We start with a 78-residue minibinder that lays two helices against its target, a DUF4376 domain-containing protein from Morganellaceae.

Here is the target: MEFKGTPAPWIISDSGHSIMDSEQFIFADVRRHAILCRWHEKGFEYWDDEGASKDIGIETKQANANLIAAAPELLKALRELIQTHEYSLRIGYERIIELGGDCDSPELMINKDSSLNKAKAAIAKALGQQ

And here is the starting design: GEPPTPEQKAILKRILLRLIEQLHDVLDGMDDAAEIEAEAEAIGDEEIAEKAKQQQEDLEKAKKAVGEAMHIVKKKLD

Predicted complex (target, then binder):
């Protein structure tokens, strides 16, 4: 499934506050102030009561911005790594069979690989396929 | 008034979420205006600094108004 969001690269603005597309249109901001989405159901009287909101700080906000801006590149790189790995498994299997050997099929090896399955699950989440 | 129906409660919860989203924008705007004021002062531009200070005051009023609306909605959900 193709990624349908704003194409890479995602660029952090000079202030560190916003995410831009390649034409420098701002399409997202990275918040420093966090408000508990359902604070009204958690026993708080006001949105700014202790525990109903928080200031995560500039350093945490910047770390979040960096990861968000890298997301399209991380997604592409992970998909390519998986494709290369699975291709290598298939070619290796075919070579062993051609030489008269015996080994597990690529499909069996893939289904047993917990790290590969976690990577595929993360990709599915990123593509809205959960 | 009568207690809200389940449909009215769903709408009130959606209104509260929109108010939270507005509040995030107000808080971000206050941070931005404070930074603009500091930067303008650093270069000696009193006109920009004064406009940024006025913007902070206006956003403070907006913060209070949104907070009051959120409290009103919360009381209707209680």
């Amino acid at each position: 499934m193709e990624f349908k969001g704003t194409p890479a690269p995602w660029i952090i603005s000079d202030s560190g506050h916003s995410i831009m597309d390649s034409e420098q249109f701002i399409f997202a901001d990275v918040r420093r102030h966090a408000i508990l989405c359902r604070w009204h159901e958690k026993g708080f009287e006001y949105w700014d009561d202790e525990g109903a909101s928080k200031d995560i700080g500039i350093e945490t906000k910047q770390a979040n911005a960096n990861l968000i801006a890298a997301a399209p590149e991380l997604l592409k790189a992970l998909r390519e790594l998986i494709q290369t790995h699975e291709y290598s498994l298939r070619i290796g299997y075919e070579r062993i069979i051609e030489l008269g050997g015996d080994c597990d099929s690529p499909e069996l090896m893939i289904n047993k690989d917990s790290s590969l399955n976690k990577a595929k699950a993360a990709i599915a989440k990123a593509l809205g396929q959960q | 008034g009568e207690p809200p129906t389940p449909e009215q409660k769903a709408i009130l919860k959606r209104i509260l979420l929109r108010l939270i989203e507005q509040l995030h924008d107000v808080l971000d705007g206050m941070d931005d205006a404070a930074e603009i004021e500091a930067e303008a002062e650093a270069i000696g531009d009193e006109e920009i600094a004064e406009k940024a200070k006025q913007q902070q005051e206006d956003l403070e009023k907006a913060k209070k108004a949104v907070g009051e609306a959120m409290h009103i909605v919360k009381k209707k959900l209680d």

The binder's first helix follows the target strand from His33 to Ile35, while its second meets target Trp39, His40 and the loop from Glu45 to Trp47. Every structure and change in binding here is computed, not measured. Each round edits the best design so far, which we call the parent sequence.

In round one, predicted binding by the Ile20→Lys, Glu21→Pro variant trails that of the parent sequence. Binder Ile20 rests against target Ile35 and Cys37, while its neighbor only grazes target Arg31. The variant cannot be placed reliably. A charge in a greasy patch could be responsible, as could a helix-breaking proline.

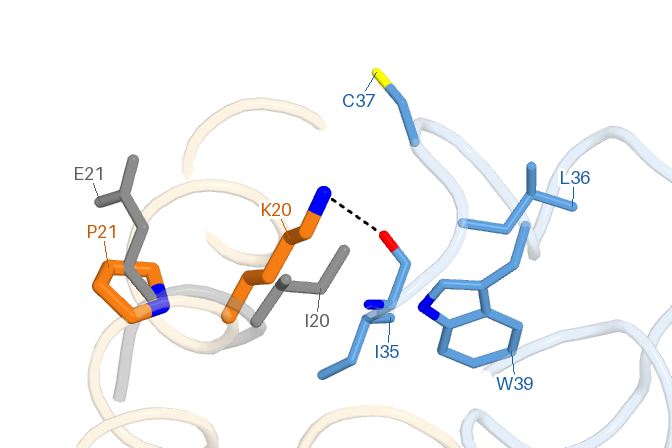
Ile20→Lys and Glu21→Pro, with old side chains gray, new ones orange, and target Ile35, Leu36, Cys37 and Trp39 blue. Only one of the repeated predictions is pictured each time, with dashes for its possible hydrogen bonds; the discussion ignores those that don't recur across predictions.

If Lys74→Tyr goes ahead, the parent sequence is expected to be the better binder. This second-helix lysine lies against target Trp39 and His40 and forms a salt bridge with target Glu45. Tyrosine's contacts are uncertain, but it cannot supply that positive charge.

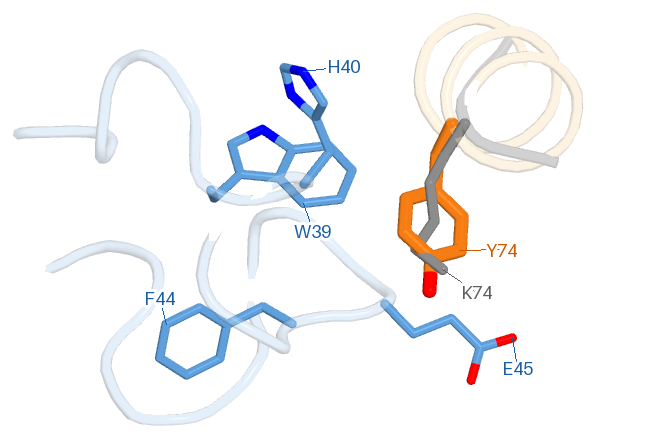
Lys74→Tyr beside target Trp39, His40 and Glu45.

Next, Gly67→Trp is computed to be unfavorable for binding. The binder's glycine just brushes target Trp47. There may be no room for a large ring, though the variant gives no dependable structure to check.

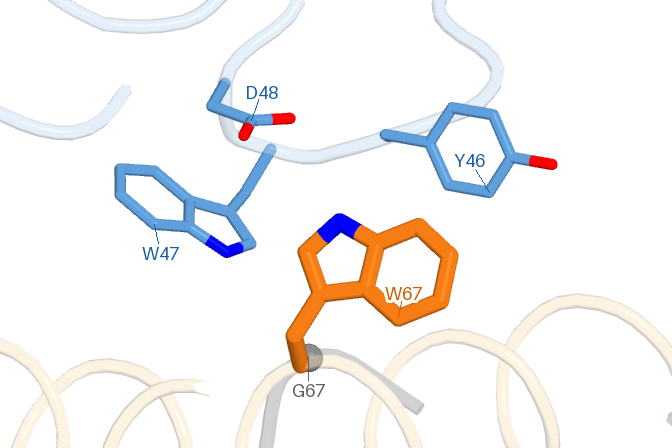
Gly67→Trp beside target Tyr46, Trp47 and Asp48.

Should the binder carry Leu27→Gln and Lys63→Leu, its predicted affinity falls. The original residues meet target Trp47 from different helices, and the leucine also touches target His33. The new arrangement is unclear, and either edit might disturb the packing around the tryptophan.

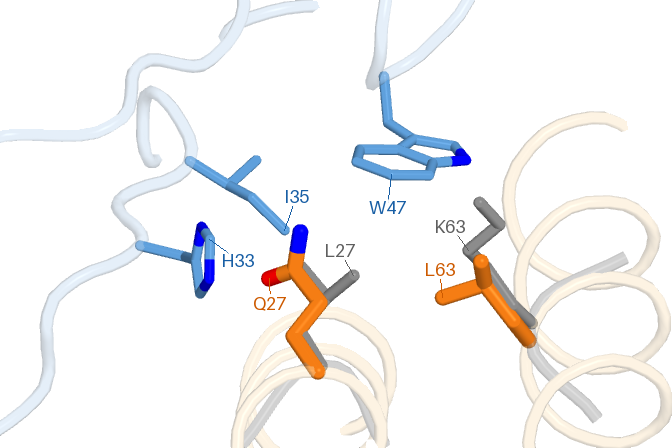
Leu27→Gln and Lys63→Leu beside target His33, Ile35 and Trp47.

In round five, Leu23→Met leaves the binder's modelled hold tighter. Both side chains nestle against target Ile35 and Trp47, so the contacts alone do not explain the gain. Perhaps flexible methionine fits this hydrophobic surface better. We carry it forward.

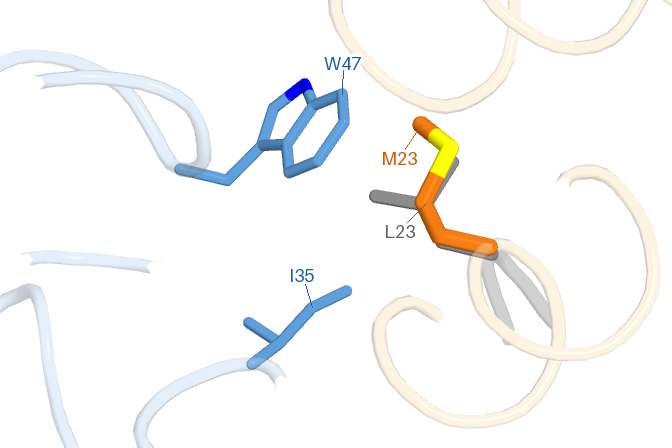
Leu23→Met beside target Ile35 and Trp47.

Lys13→Asp with Ile43→Val is predicted to be a wash. Binder Lys13 pairs with target Glu41 but sits near the like-charged target Arg38. Aspartate reverses that attraction and repulsion and hydrogen-bonds to target His40, while binder Lys9 takes over the bridge to the glutamate. These exchanges may cancel. Binder position 43 makes no lasting contact either way, and neither edit is kept.

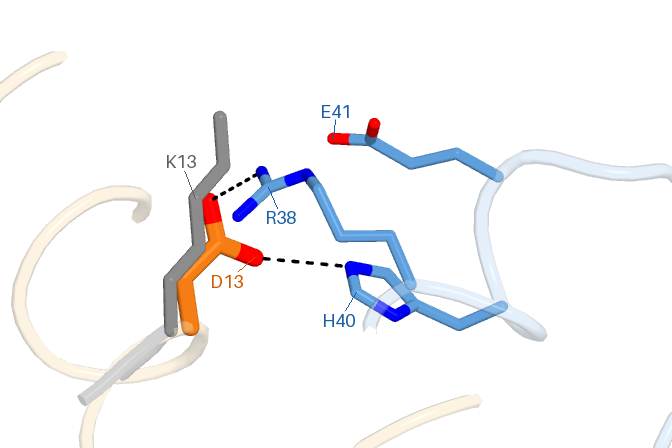
Lys13→Asp beside target Arg38, His40 and Glu41.

In round seven, computed binding by the Asp28→Glu, Met70→Tyr, Lys74→His variant falls far behind that of the parent sequence. Binder Asp28 touches target His17 and pairs with target Arg31, binder Met70 spans target Trp39 and Trp47, and binder Lys74 pairs with target Glu45. Crowded tryptophans or a lost charge are plausible causes, but without a trustworthy structure or separate edits we cannot assign blame.

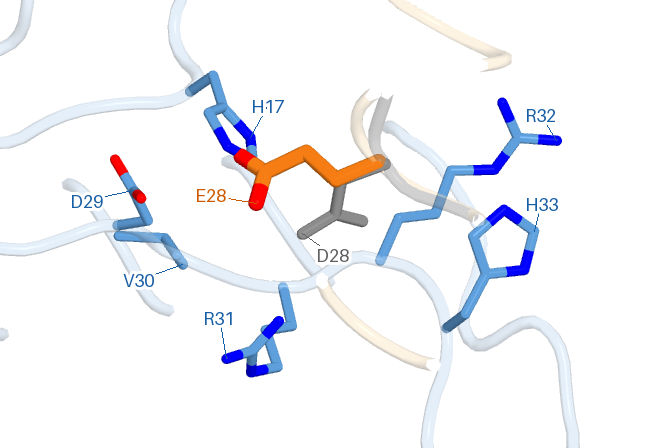
Asp28→Glu, overlaid on the earlier design's pose, beside target His17, Arg31, Arg32 and His33.

If Leu16→Lys, Ile20→Lys and Met70→Leu go ahead, the parent sequence is predicted to bind far better than the variant. Binder Leu16 leans on target His40, binder Ile20 on target Ile35 and Cys37, and binder Met70 on the two target tryptophans. How the variant sits is unresolved, but two new charges in a largely nonpolar contact could be costly.

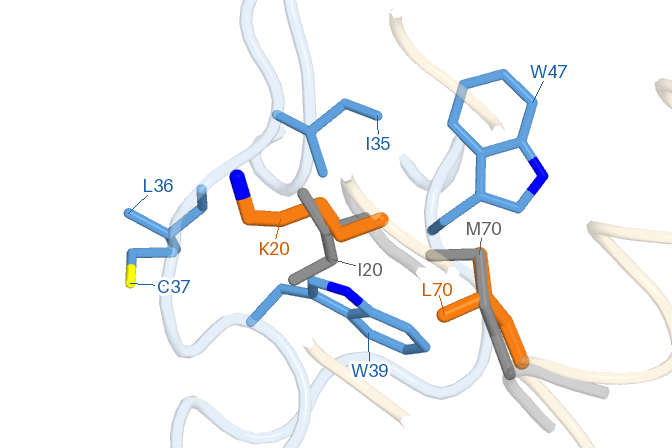
Ile20→Lys and Met70→Leu beside target Ile35, Cys37, Trp39 and Trp47.

Lys13→Arg, in round nine, is neutral for predicted binding. Arginine keeps both the salt bridge to target Glu41 and the uncomfortable closeness to target Arg38, which fits an unchanged result. The parent sequence stays.

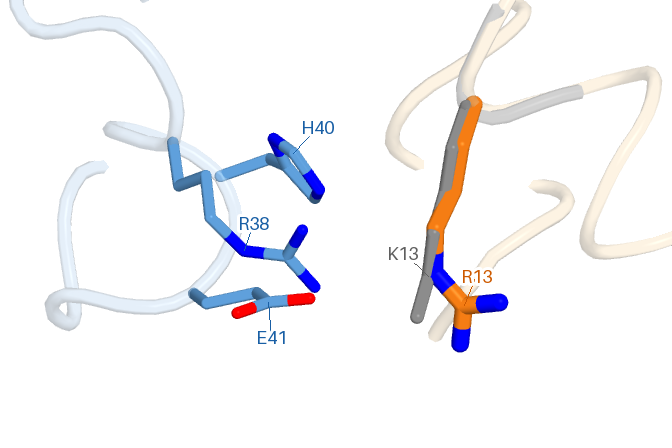
Lys13→Arg beside target Arg38, His40 and Glu41.

Should the binder carry His24→Phe and Asp31→Tyr, its affinity is expected to drop. Binder His24 touches target Arg31 and Ile35, hydrogen-bonding to the former and to the latter's backbone. Binder Asp31 hydrogen-bonds to target His33. With the variant's placement in doubt, lost hydrogen bonds and added bulk both remain possible explanations.

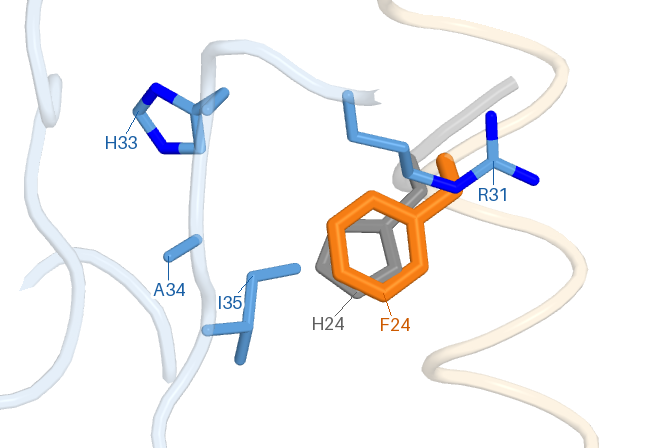
His24→Phe beside target Arg31, His33, Ala34 and Ile35.

In round eleven, Lys13→Thr and Asp32→His tighten the binder's predicted grip. Threonine only skims target Arg38 and His40, shedding lysine's salt bridge and repulsion alike. The new histidine settles against target His17, which the aspartate scarcely reaches, and binder Glu35 gains a hydrogen bond to that same residue. Either edit could contribute, and both enter the parent sequence.

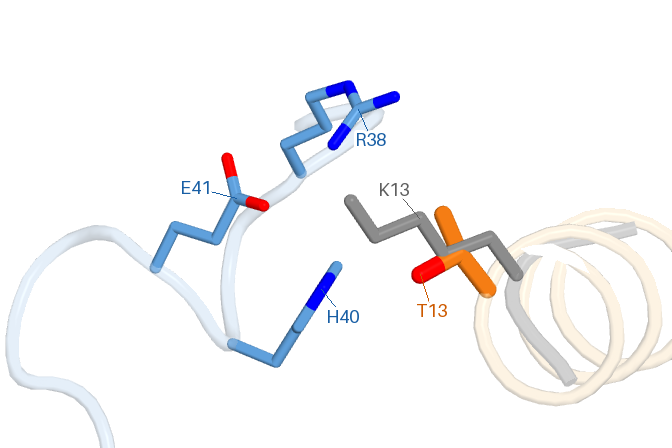
Lys13→Thr beside target Arg38, His40 and Glu41.

Leu27→Arg is likely a setback, according to the prediction. Arginine retains leucine's contacts with target His33 and Trp47 and adds a hydrogen bond to the histidine, while binder Leu16 gains contact with target Trp39. The contacts do not explain the loss. Partly burying a charge may cost more than they return.

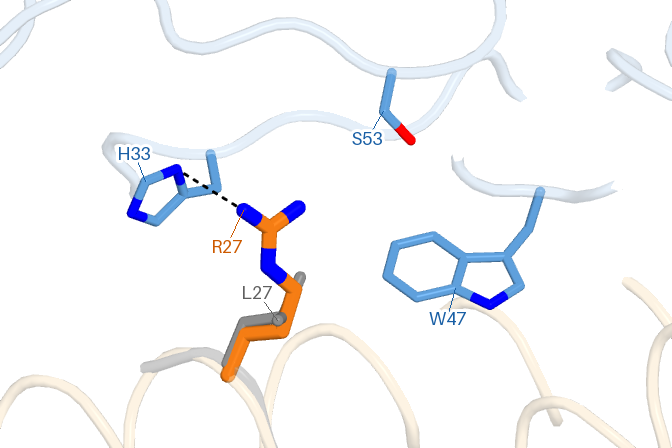
Leu27→Arg beside target His33, Trp47 and Ser53.

Modelled binding by the Leu27→Phe, Leu77→Asp variant lags far behind that of the parent sequence. The first leucine sits against target His33 and Trp47, the second against target His40. No convincing arrangement emerges, so we can only suspect excess bulk at one site or lost nonpolar contact at the other.

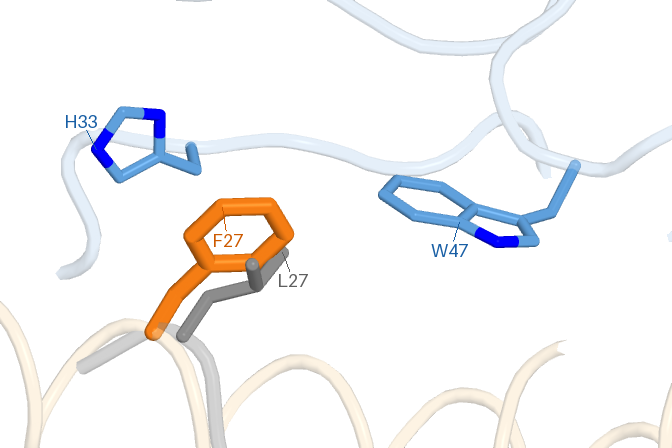
Leu27→Phe beside target His33 and Trp47.

If Gln22→Lys, His24→Leu and Asp28→Glu go ahead, the parent sequence is predicted to be outperformed by a wide margin. Binder position 22 has no steady contact before or after. Leucine gives up histidine's hydrogen bonds but extends its packing from target Arg31 and Ile35 to target His33 and Ala34 as well. Glutamate loses aspartate's salt bridge to target Arg31, instead lying along target Arg31 and Arg32 and hydrogen-bonding to the target backbone at Arg32 and His33. Binder Leu16 also reaches target Trp39.

The leucine and glutamate may complement each other, one covering the strand and the other satisfying its backbone. Still, no edit is isolated, and Asp28→Glu also appears in round seven's loss. All three carry forward.

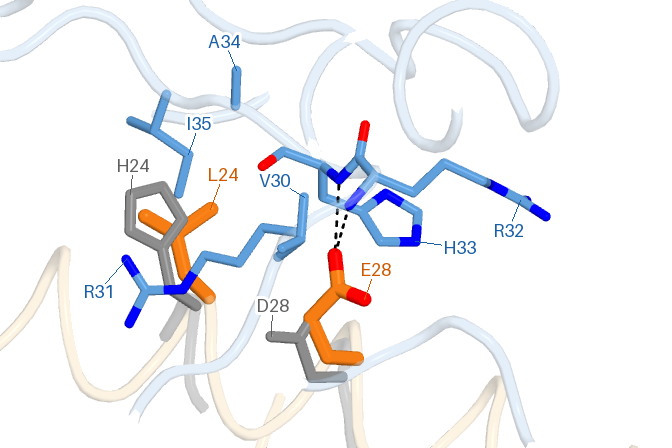
His24→Leu and Asp28→Glu beside target Val30 through Ile35.

In round fifteen, Leu24→Asn is unfavorable for computed binding. Asparagine still meets target Arg31 and Ile35 but loses target His33 and Ala34. This single edit suggests that leucine's broad nonpolar coverage matters, and the leucine stays.

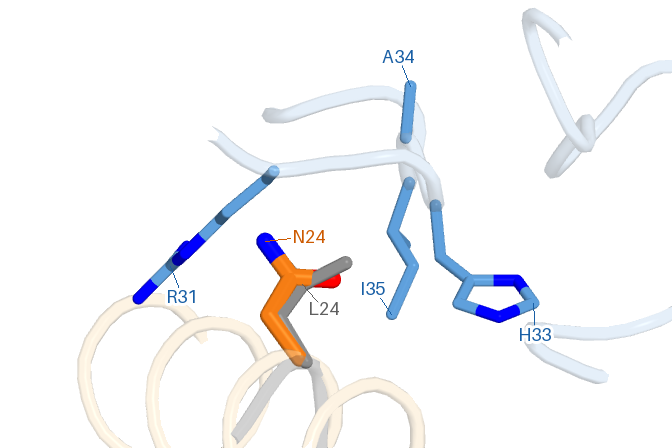
Leu24→Asn beside target Arg31, His33, Ala34 and Ile35.

Should the binder carry Leu24→Phe, Asp31→Pro and Glu35→Asp, its predicted affinity falls sharply. Besides replacing the leucine on the strand, this removes binder Asp31, which pairs with target Arg32 and hydrogen-bonds to target His33, and shortens the side chain reaching target His17. The new contacts are unknown. Bulk, a distorted helix and lost polar bonds could each contribute.

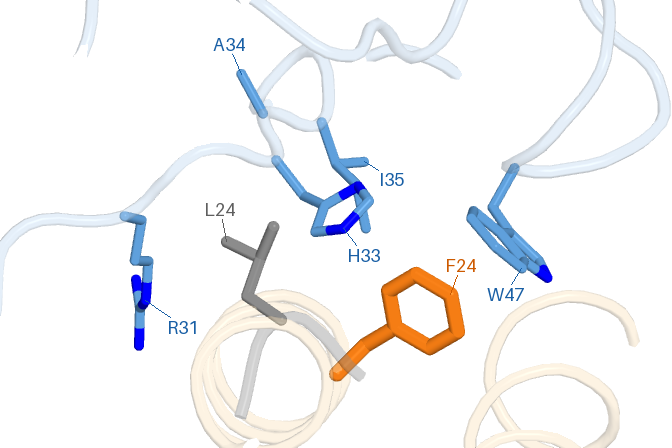
Leu24→Phe, overlaid on the earlier design's pose, beside target Arg31, His33, Ile35 and Trp47.

Leu27→Phe, Lys63→Arg and Lys74→Gln leave the modelled hold much looser. Phenylalanine keeps target His33, but neither it nor the arginine holds on to target Trp47. Glutamine keeps target Trp39, loses target His40, and trades the salt bridge with target Glu45 for a hydrogen bond to its backbone. Binder Leu16, Ile20 and His71 also lose their packing against target His40, Cys37 and Glu45, respectively, suggesting that both helices sit less snugly.

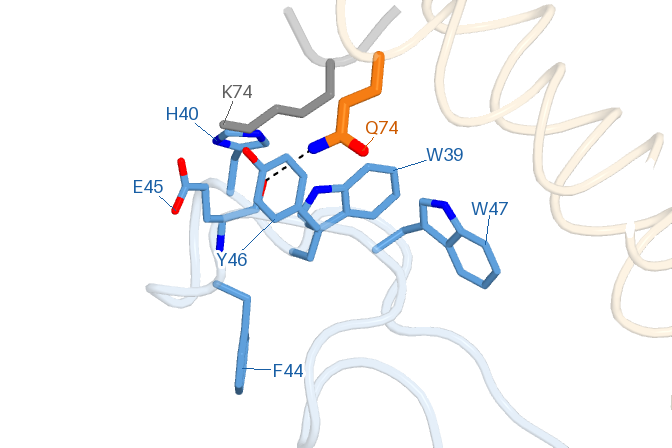
Lys74→Gln beside target Trp39, His40, Glu45 and Trp47.

The best design overall is therefore the one from round fourteen: GEPPTPEQKAILTRILLRLIEKMLDVLEGMDHAAEIEAEAEAIGDEEIAEKAKQQQEDLEKAKKAVGEAMHIVKKKLD

It carries Lys13→Thr, Gln22→Lys, Leu23→Met, His24→Leu, Asp28→Glu and Asp32→His. Its interface is confidently modelled, and it is predicted to bind far better than the starting design.

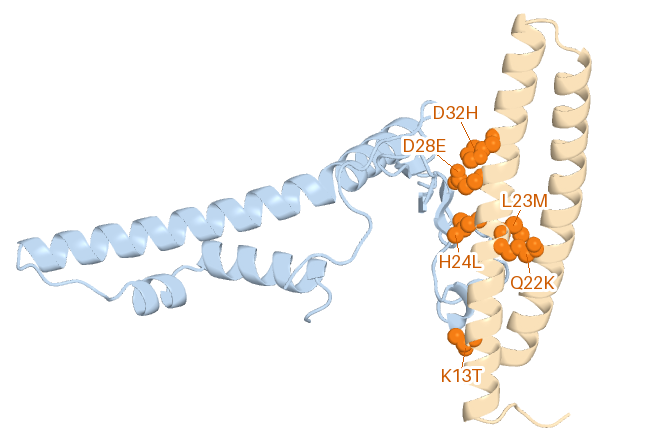
The final complex, with the target pale blue, the binder pale orange, and side chains that differ from the start as orange spheres.

So what does this target want? The predictions favor a core of medium-sized nonpolar side chains: binder Leu16, Ile20, Met23, Leu24, Leu27 and Met70, covering the target's strand, Trp39 and Trp47. Single edits support methionine over leucine at 23, leucine over asparagine at 24, and leucine over arginine at 27.

Around that core, they favor polar partners. Binder Glu28 meets the target backbone, binder Asp31 meets target Arg32 and His33, binder His32 and Glu35 meet target His17, and binder Lys74 pairs with target Glu45. Of these, only Lys74 is tested alone. Binder position 13 appears to tolerate either charge or none.

The predictions discourage tryptophan at binder position 67 and tyrosine at 74. On the weaker evidence of combined edits, they also discourage lysine at 20, phenylalanine at 24 or 27, and proline within the first helix.